A minibinder against a DUF4920 domain-containing protein from an Acidobacteriota bacterium

The binder covered a surface of this DUF4920 protein where a helix lies beside several strands. A tryptophan, a methionine, an isoleucine and a leucine form a nonpolar patch there, bordered by charged side chains. The structures and the changes in binding described here all came from a computer model that judged predicted interfaces, and none was measured.

Target sequence: MIRPASQRVLLSLCALLALVPAARAAEETFGAGVTLTEPTPIARLLAEPDAWVGKRVRVEGKVADVCQMKGCWMEVAESAEARIRVKVEDGVIVFPKDATGRQAVAEGVVESISMSREQYVGWMSHLAEEQGKTFDAAQVGDGPFRLLQLRGEGARLE

Starting binder, 88 residues: DNDELDEEIYEIMEELLEEFKEEYNKKAKKFKSVKDKQKLHEKVKKKFLKKFEKILKNAGLSPKEIKKYLKQFKFKMDVFLIEKLISN

Co-folded model of the target and the binder:
């Protein structure tokens, strides 16, 4: 009758497995964020501006350009032709100056900057002068003269 | 000399333009929409056009000269607004 009576407590090496956090794409939320679930195509806004002015929409696309001074606007593009500026109030939302190329979701109210013919000619002459060019006012049609943008209230950049 | 008078009028115009920008920027803080900001701009612009016109008349300028300077001042106030709405 042989019973081995050796109780040795093996000290288990507690290997601290460092939990490597899964790398996540940098995601930033701005302003009130995005609350609408259904996007509106930017091309649809541009095709029918009168139907959309004053309405809250969600747009999606790549950031094509960002304000390099105050970060107070970004341009969101679905394609070369389907692009819209998301303008925010100075100091309320600040878009990162290096956001170009990131995926964006933006929410806000569609706005039209309406101009008289005189205002439009004046603005276009001003832009041309900044580039050392002249603007031919005689070729300006009957209107309407407007620029479409989004009054941004929230965004998400990925 | 016409050049000296012209320079003096442009100095006055630039001073009024800065006063206009200050009044617009102060009052615009309470509005969010482009529509309301454009409506405010028309009111403030009308005020400053009248102010400049009075100064030009008191300086003895002809109606033709007054129209010329008022058009330039209106242009500057309009460019300011559009740039503000788009970029700033």
């Amino acid at each position: 009758m042989i019973r081995p009576a050796s109780q040795r407590v093996l000290l288990s090496l507690c290997a601290l497995l460092a939990l490597v956090p899964a790398a996540r794409a940098a995601e930033e939320t701005f302003g009130a964020g995005v609350t609408l679930t259904e996007p509106t195509p930017i091309a649809r806004l541009l095709a029918e501006p009168d139907a959309w002015v004053g309405k809250r929409v969600r747009v999606e696309g790549k950031v094509a350009d960002v304000c390099q001074m105050k970060g107070c606007w970004m341009e969101v593009a679905e394609s070369a032709e389907a692009r819209i500026r998301v303008k925010v109030e100075d100091g309320v939302i600040v878009f990162p100056k290096d956001a170009t190329g990131r995926q964006a979701v933006a929410e806000g109210v569609v706005e039209s900057i309406s101009m008289s013919r005189e205002q439009y000619v004046g603005w276009m002459s001003h832009l041309a002068e900044e580039q050392g060019k002249t603007f031919d006012a005689a070729q300006v049609g009957d209107g309407p003269f407007r620029l479409l943008q989004l009054r941004g209230e929230g965004a998400r950049l990925e | 000399d016409n050049d000296e008078l012209d320079e003096e009028i442009y100095e006055i115009m630039e001073e009024l333009l800065e006063e206009f920008k200050e009044e617009y920027n102060k009052k615009a803080k309470k509005f969010k929409s482009v529509k309301d900001k454009q409506k405010l701009h028309e009111k403030v612009k009308k005020k400053f056009l009248k102010k400049f016109e009075k100064i030009l008349k008191n300086a003895g300028l002809s109606p033709k000269e007054i129209k010329k300077y008022l058009k330039q001042f209106k242009f500057k106030m309009d460019v300011f607004l559009i740039e503000k709405l788009i970029s700033n």

The binder's third helix supplied most of the interface, laying V79, I82, L85 and I86 across the target's I113, M115, W123, H126 and L147. From the second helix, V34 sat against the target's E111 and I113. Every mutation below is in the binder, and each variant was compared with its parent, the best design up to that point.

The first variant combined K46→E, S87→E and N88→G, and predicted affinity rose. Near the binder's end, S87 had only grazed the target, whereas the longer, acidic E87 formed a hydrogen bond with the target's W73 and a salt bridge with its R85. That is the likeliest source of the gain, since position 46 had no steady contact and position 88 remained marginal. This variant became the parent.

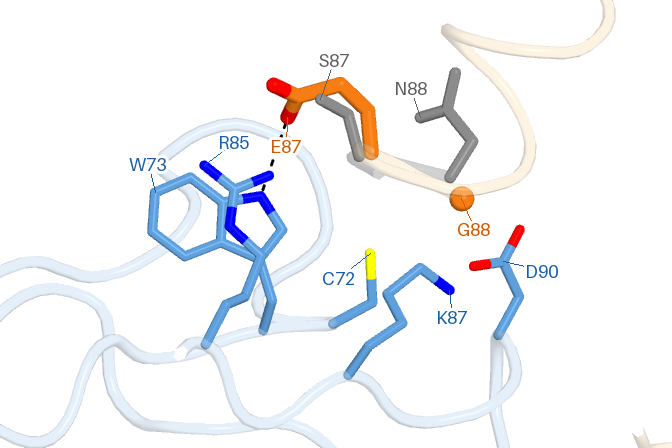
S87→E and N88→G near the target's W73, R85 and K87, with old side chains in gray, new ones in orange and target residues in blue. Only one of the repeated predictions is pictured each time, with dashes for its possible hydrogen bonds; the text follows the consensus of the predictions, so the two can differ.

D1→S, E7→Q and E11→K together left predicted affinity about level. These positions, at the binder's start and in its first helix, had no steady contact with the target before or after. The parent was kept.

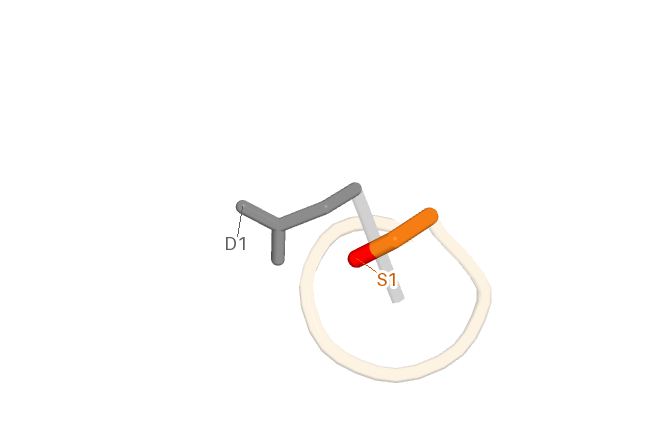
D1→S, with no target residue close enough to be drawn.

With V34→Q, E83→S and E87→N, predicted affinity fell sharply. N87 lost the bonds to the target's W73 and R85. S83 still touched the target's W123, and Q34 kept valine's contacts, though a polar amide may suit the target's I113 poorly. The contacts did not fully explain so large a fall.

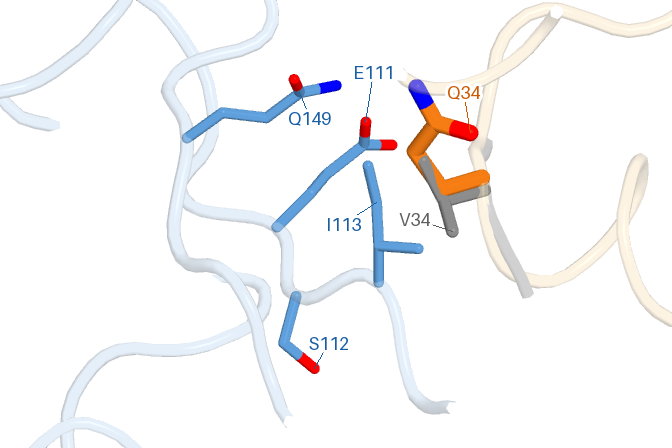
V34→Q beside the target's E111, S112 and I113.

V79→I, I86→A and G88→K were predicted to be harmful. I79 touched the same residues as valine, and K88 stayed marginal. A86 kept its backbone hydrogen bond to the target's R85 but no longer reached W123 or L147, suggesting that the small methyl group left nonpolar surface uncovered. The binder's E87 also lost its hydrogen bond to the target's W73.

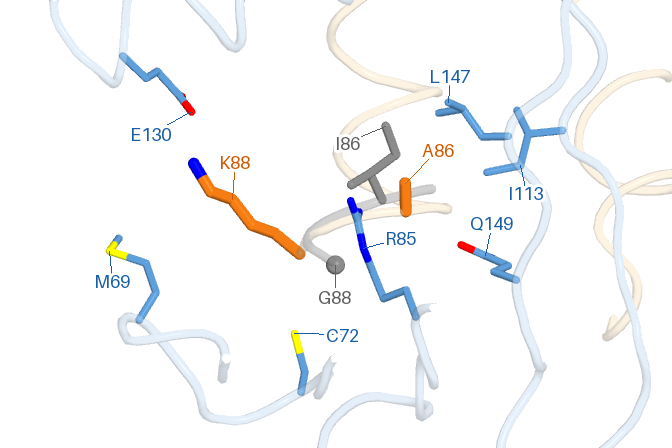
I86→A and G88→K, with the target's C72, R85, I113 and L147.

The next variant, K74→Q, E87→S and G88→N, was expected to reduce affinity. It restored the original last two residues, giving up the bonds from E87, while the neutral Q74 lost the salt bridge to E118 on the target's helix. Either loss could have contributed.

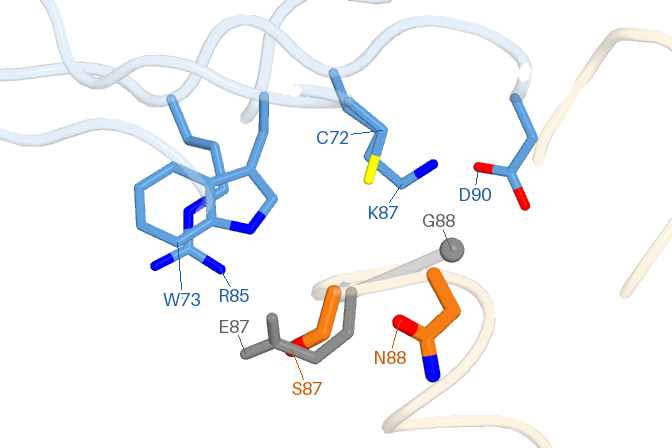
E87→S and G88→N near the target's W73, R85 and D90.

Predicted affinity dropped steeply with V34→N, L85→R and G88→L. The model could not place this binder reliably, so its new contacts were unknown. In the parent, V34 and L85 both rested on the target's I113, and replacing them with polar and charged groups plausibly disrupted that nonpolar cluster.

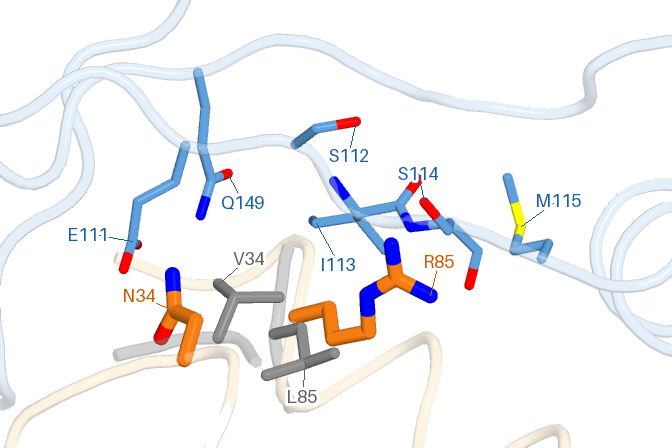
L85→R and V34→N, laid onto the parent's pose, near the target's E111, I113 and Q149.

E11→K, F75→V and E83→K were predicted to be helpful. E83 had lain against the target's W123 with its negative charge close to E130; lysine kept the tryptophan contact and removed that likely repulsion. The smaller V75 largely withdrew from the target's G122, which the binder's V79 now touched, and K11 stayed clear of the interface. The gain came even though E87 lost its bonds to the target's W73 and R85 and now lay near E130, so those bonds appeared dispensable in this setting. All three mutations passed into the new parent.

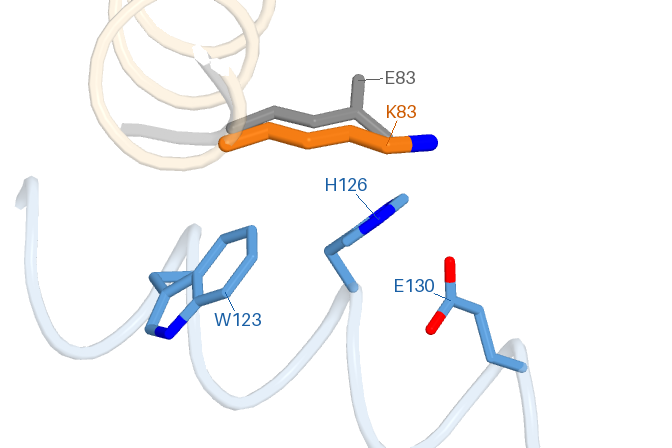
E83→K beside the target's W123, H126 and E130.

S33→K, V75→R and E87→N were predicted to be harmless, but brought no gain. R75 reached the target's G122, N87 traded the like-charge approach to E130 for a hydrogen bond with the target's R85, and loop position 33 stayed peripheral. N87 could thus be tolerated, at least in this company. The parent stood.

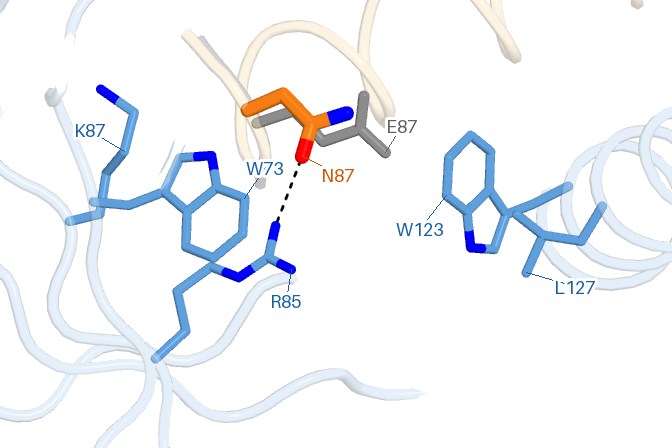
E87→N near the target's W73, R85 and W123.

For L85→I, I86→L and E87→R, predicted affinity fell. R87 formed a salt bridge with the target's E130, but I85 lost the backbone hydrogen bond to Q149, and L86 exchanged side-chain contact with the target's R85 for contact with I113. Leucine and isoleucine differ only in branching, so the result hinted that shape mattered here more than an added charge pair.

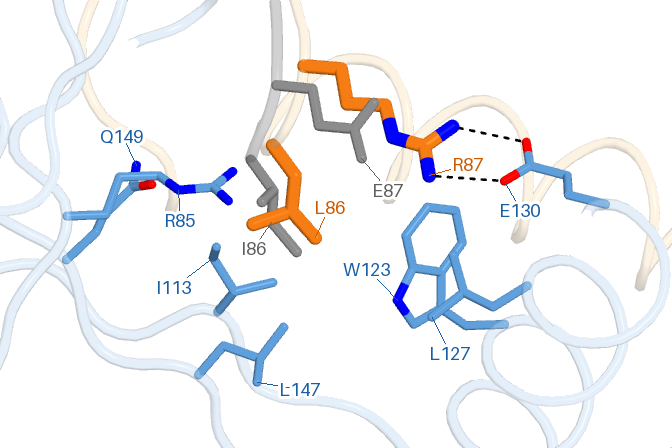
I86→L and E87→R, with the target's R85, W123, E130 and L147.

F31→Y, S33→T and K35→E, around the start of the second helix, made little difference to predicted affinity. None of these positions had more than a glancing contact before or after. The binder's D78 gained a hydrogen bond to the target's Q119 without evident benefit, and the mutations were not kept.

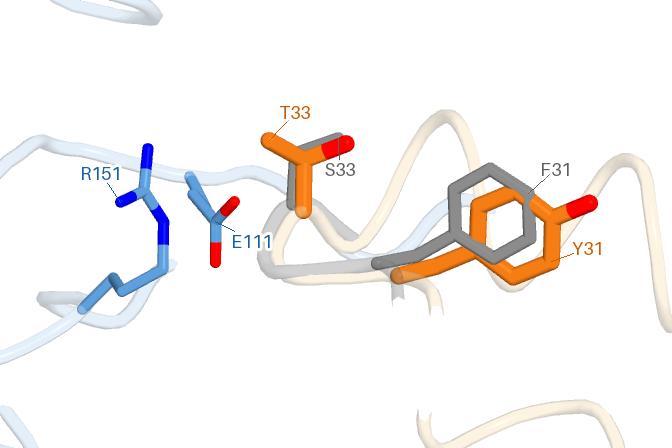
S33→T and F31→Y near the target's E111 and R151.

V34→R, D78→E and L85→Q were expected to reduce affinity greatly. R34 formed a salt bridge with the target's E111 but approached the like-charged R151 and lost valine's backbone hydrogen bond. Both R34 and Q85 left the target's I113, and the binder's Q38 lost its hydrogen bond to the target's S114 backbone. New polar contacts, including one from E78 to the target's Q119, apparently could not compensate.

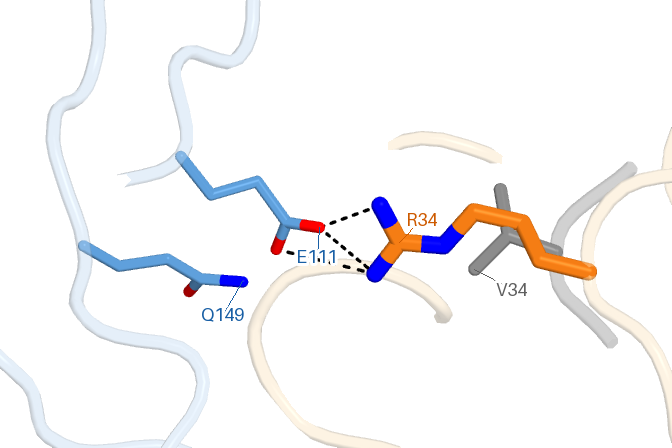
V34→R near the target's E111 and Q149, with the parent laid onto the new pose.

V34→R returned alongside K83→A and I86→D, and predicted affinity fell a long way. No trustworthy pose emerged. Judging from the parent, aspartate would have put a charge where I86 covered the target's W123 and L147, a probable penalty on top of losing V34.

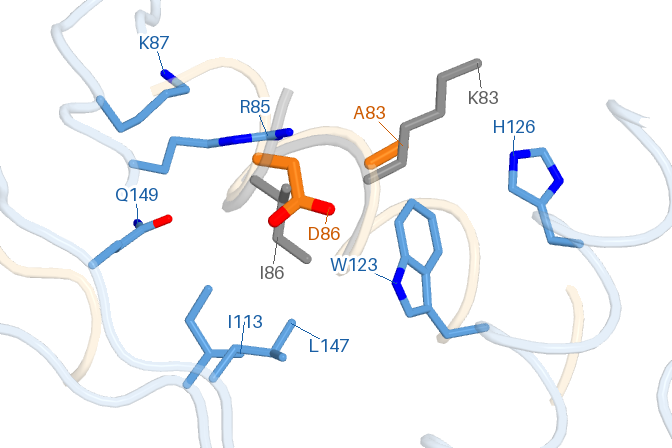
I86→D and K83→A, laid onto the parent's pose, near the target's R85, W123 and L147.

The combination of D78→V, I82→L and G88→K was predicted to be very harmful. L82 kept the target's M115 and W123 but lost Q119, and the binder's V79 slipped off G122. V78 still touched the target's Q119, and K88 reached D90. A poorer fit along the target's helix is possible, although these modest shifts did not clearly account for the size of the effect.

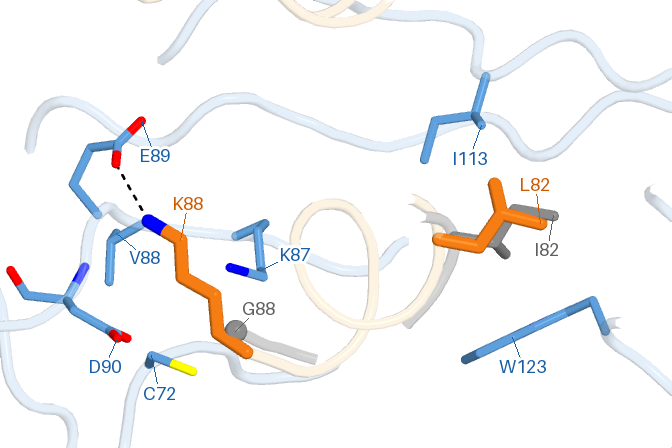
G88→K and I82→L, with the target's K87, D90 and W123.

Under V34→N, V79→L and L85→Q, predicted affinity fell markedly. N34 added a hydrogen bond to the target's E111 but left I113, L79 lost G122, and Q85 kept I113 but lost its backbone bond to Q149. The binder's Q38 again let go of the target's S114. Extra polar bonding seemed a poor exchange for the parent's nonpolar fit.

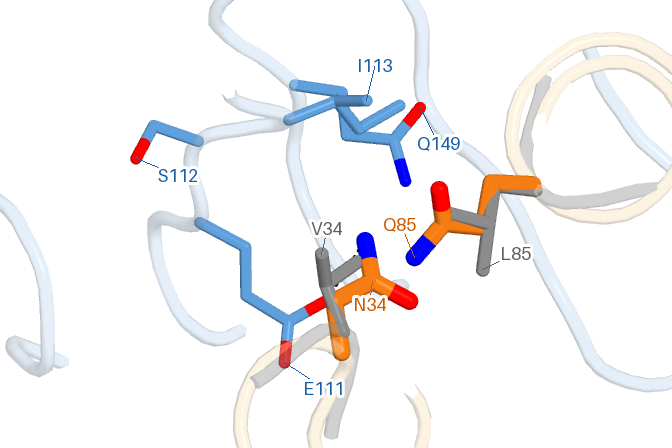
V34→N and L85→Q beside the target's E111, I113 and Q149.

E42→L, D78→Q and K83→A were expected to reduce affinity. Position 42 lost only a faint contact, while Q78 and A83 still touched the target's Q119 and W123, respectively. The binder's I82, however, lost Q119. That loss, or the removal of a positive charge near the target's E130, may explain the decline.

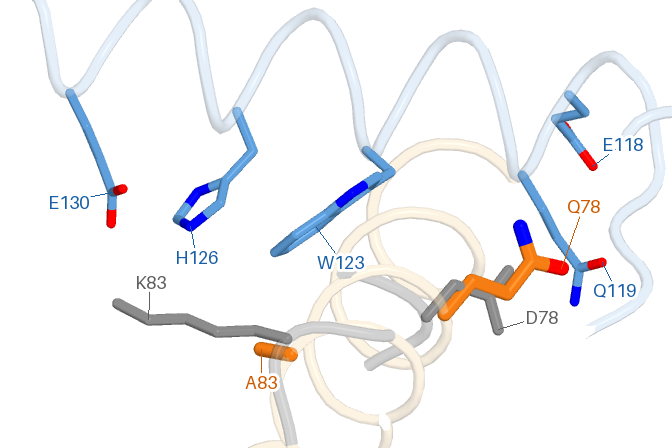
K83→A and D78→Q along the target's Q119, W123 and E130.

The best design was therefore the seventh variant, carrying E11→K, K46→E, F75→V, E83→K, S87→E and N88→G. Its predicted affinity was far above that of the start, and its interface was modelled with confidence.

Final binder: DNDELDEEIYKIMEELLEEFKEEYNKKAKKFKSVKDKQKLHEKVKEKFLKKFEKILKNAGLSPKEIKKYLKQFKVKMDVFLIKKLIEG

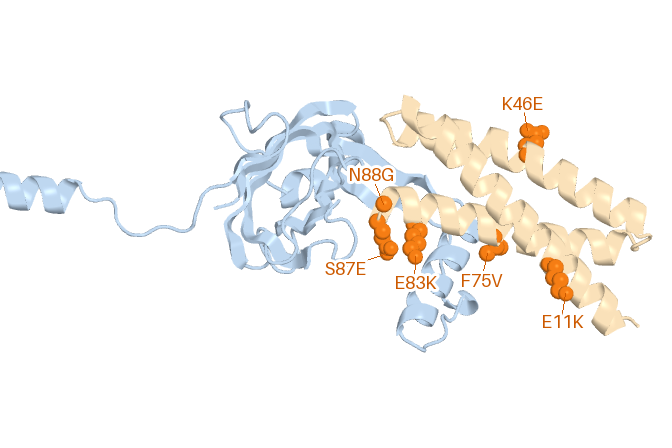
The final complex, with the target in pale blue, the binder in pale orange and side chains that differ from the start as orange spheres.

The predictions favored a nonpolar core of well-fitted side chains: binder V34 and L85 on the target's I113, V79 on G122, W123 and H126, I82 on M115, Q119 and W123, and I86 on W123 and L147. Hydrogen bonds involving the backbone tied the binder to the target's R85, E111, S114 and Q149. At the rim, the preferred design had lysine at binder position 74, opposite the target's E118, and lysine rather than glutamate at 83, near E130. Binder positions 75 and 87 appeared more permissive, as did the first helix and the loop around 33.

The changes to avoid, by these predictions, were polar or charged residues at binder positions 34, 85 and 86, and shrinking I86. Even conservative swaps in the core appeared only in variants with lower predicted affinity, and new salt bridges did not rescue a disturbed core. Because mutations always came in groups, each of these preferences remains an inference.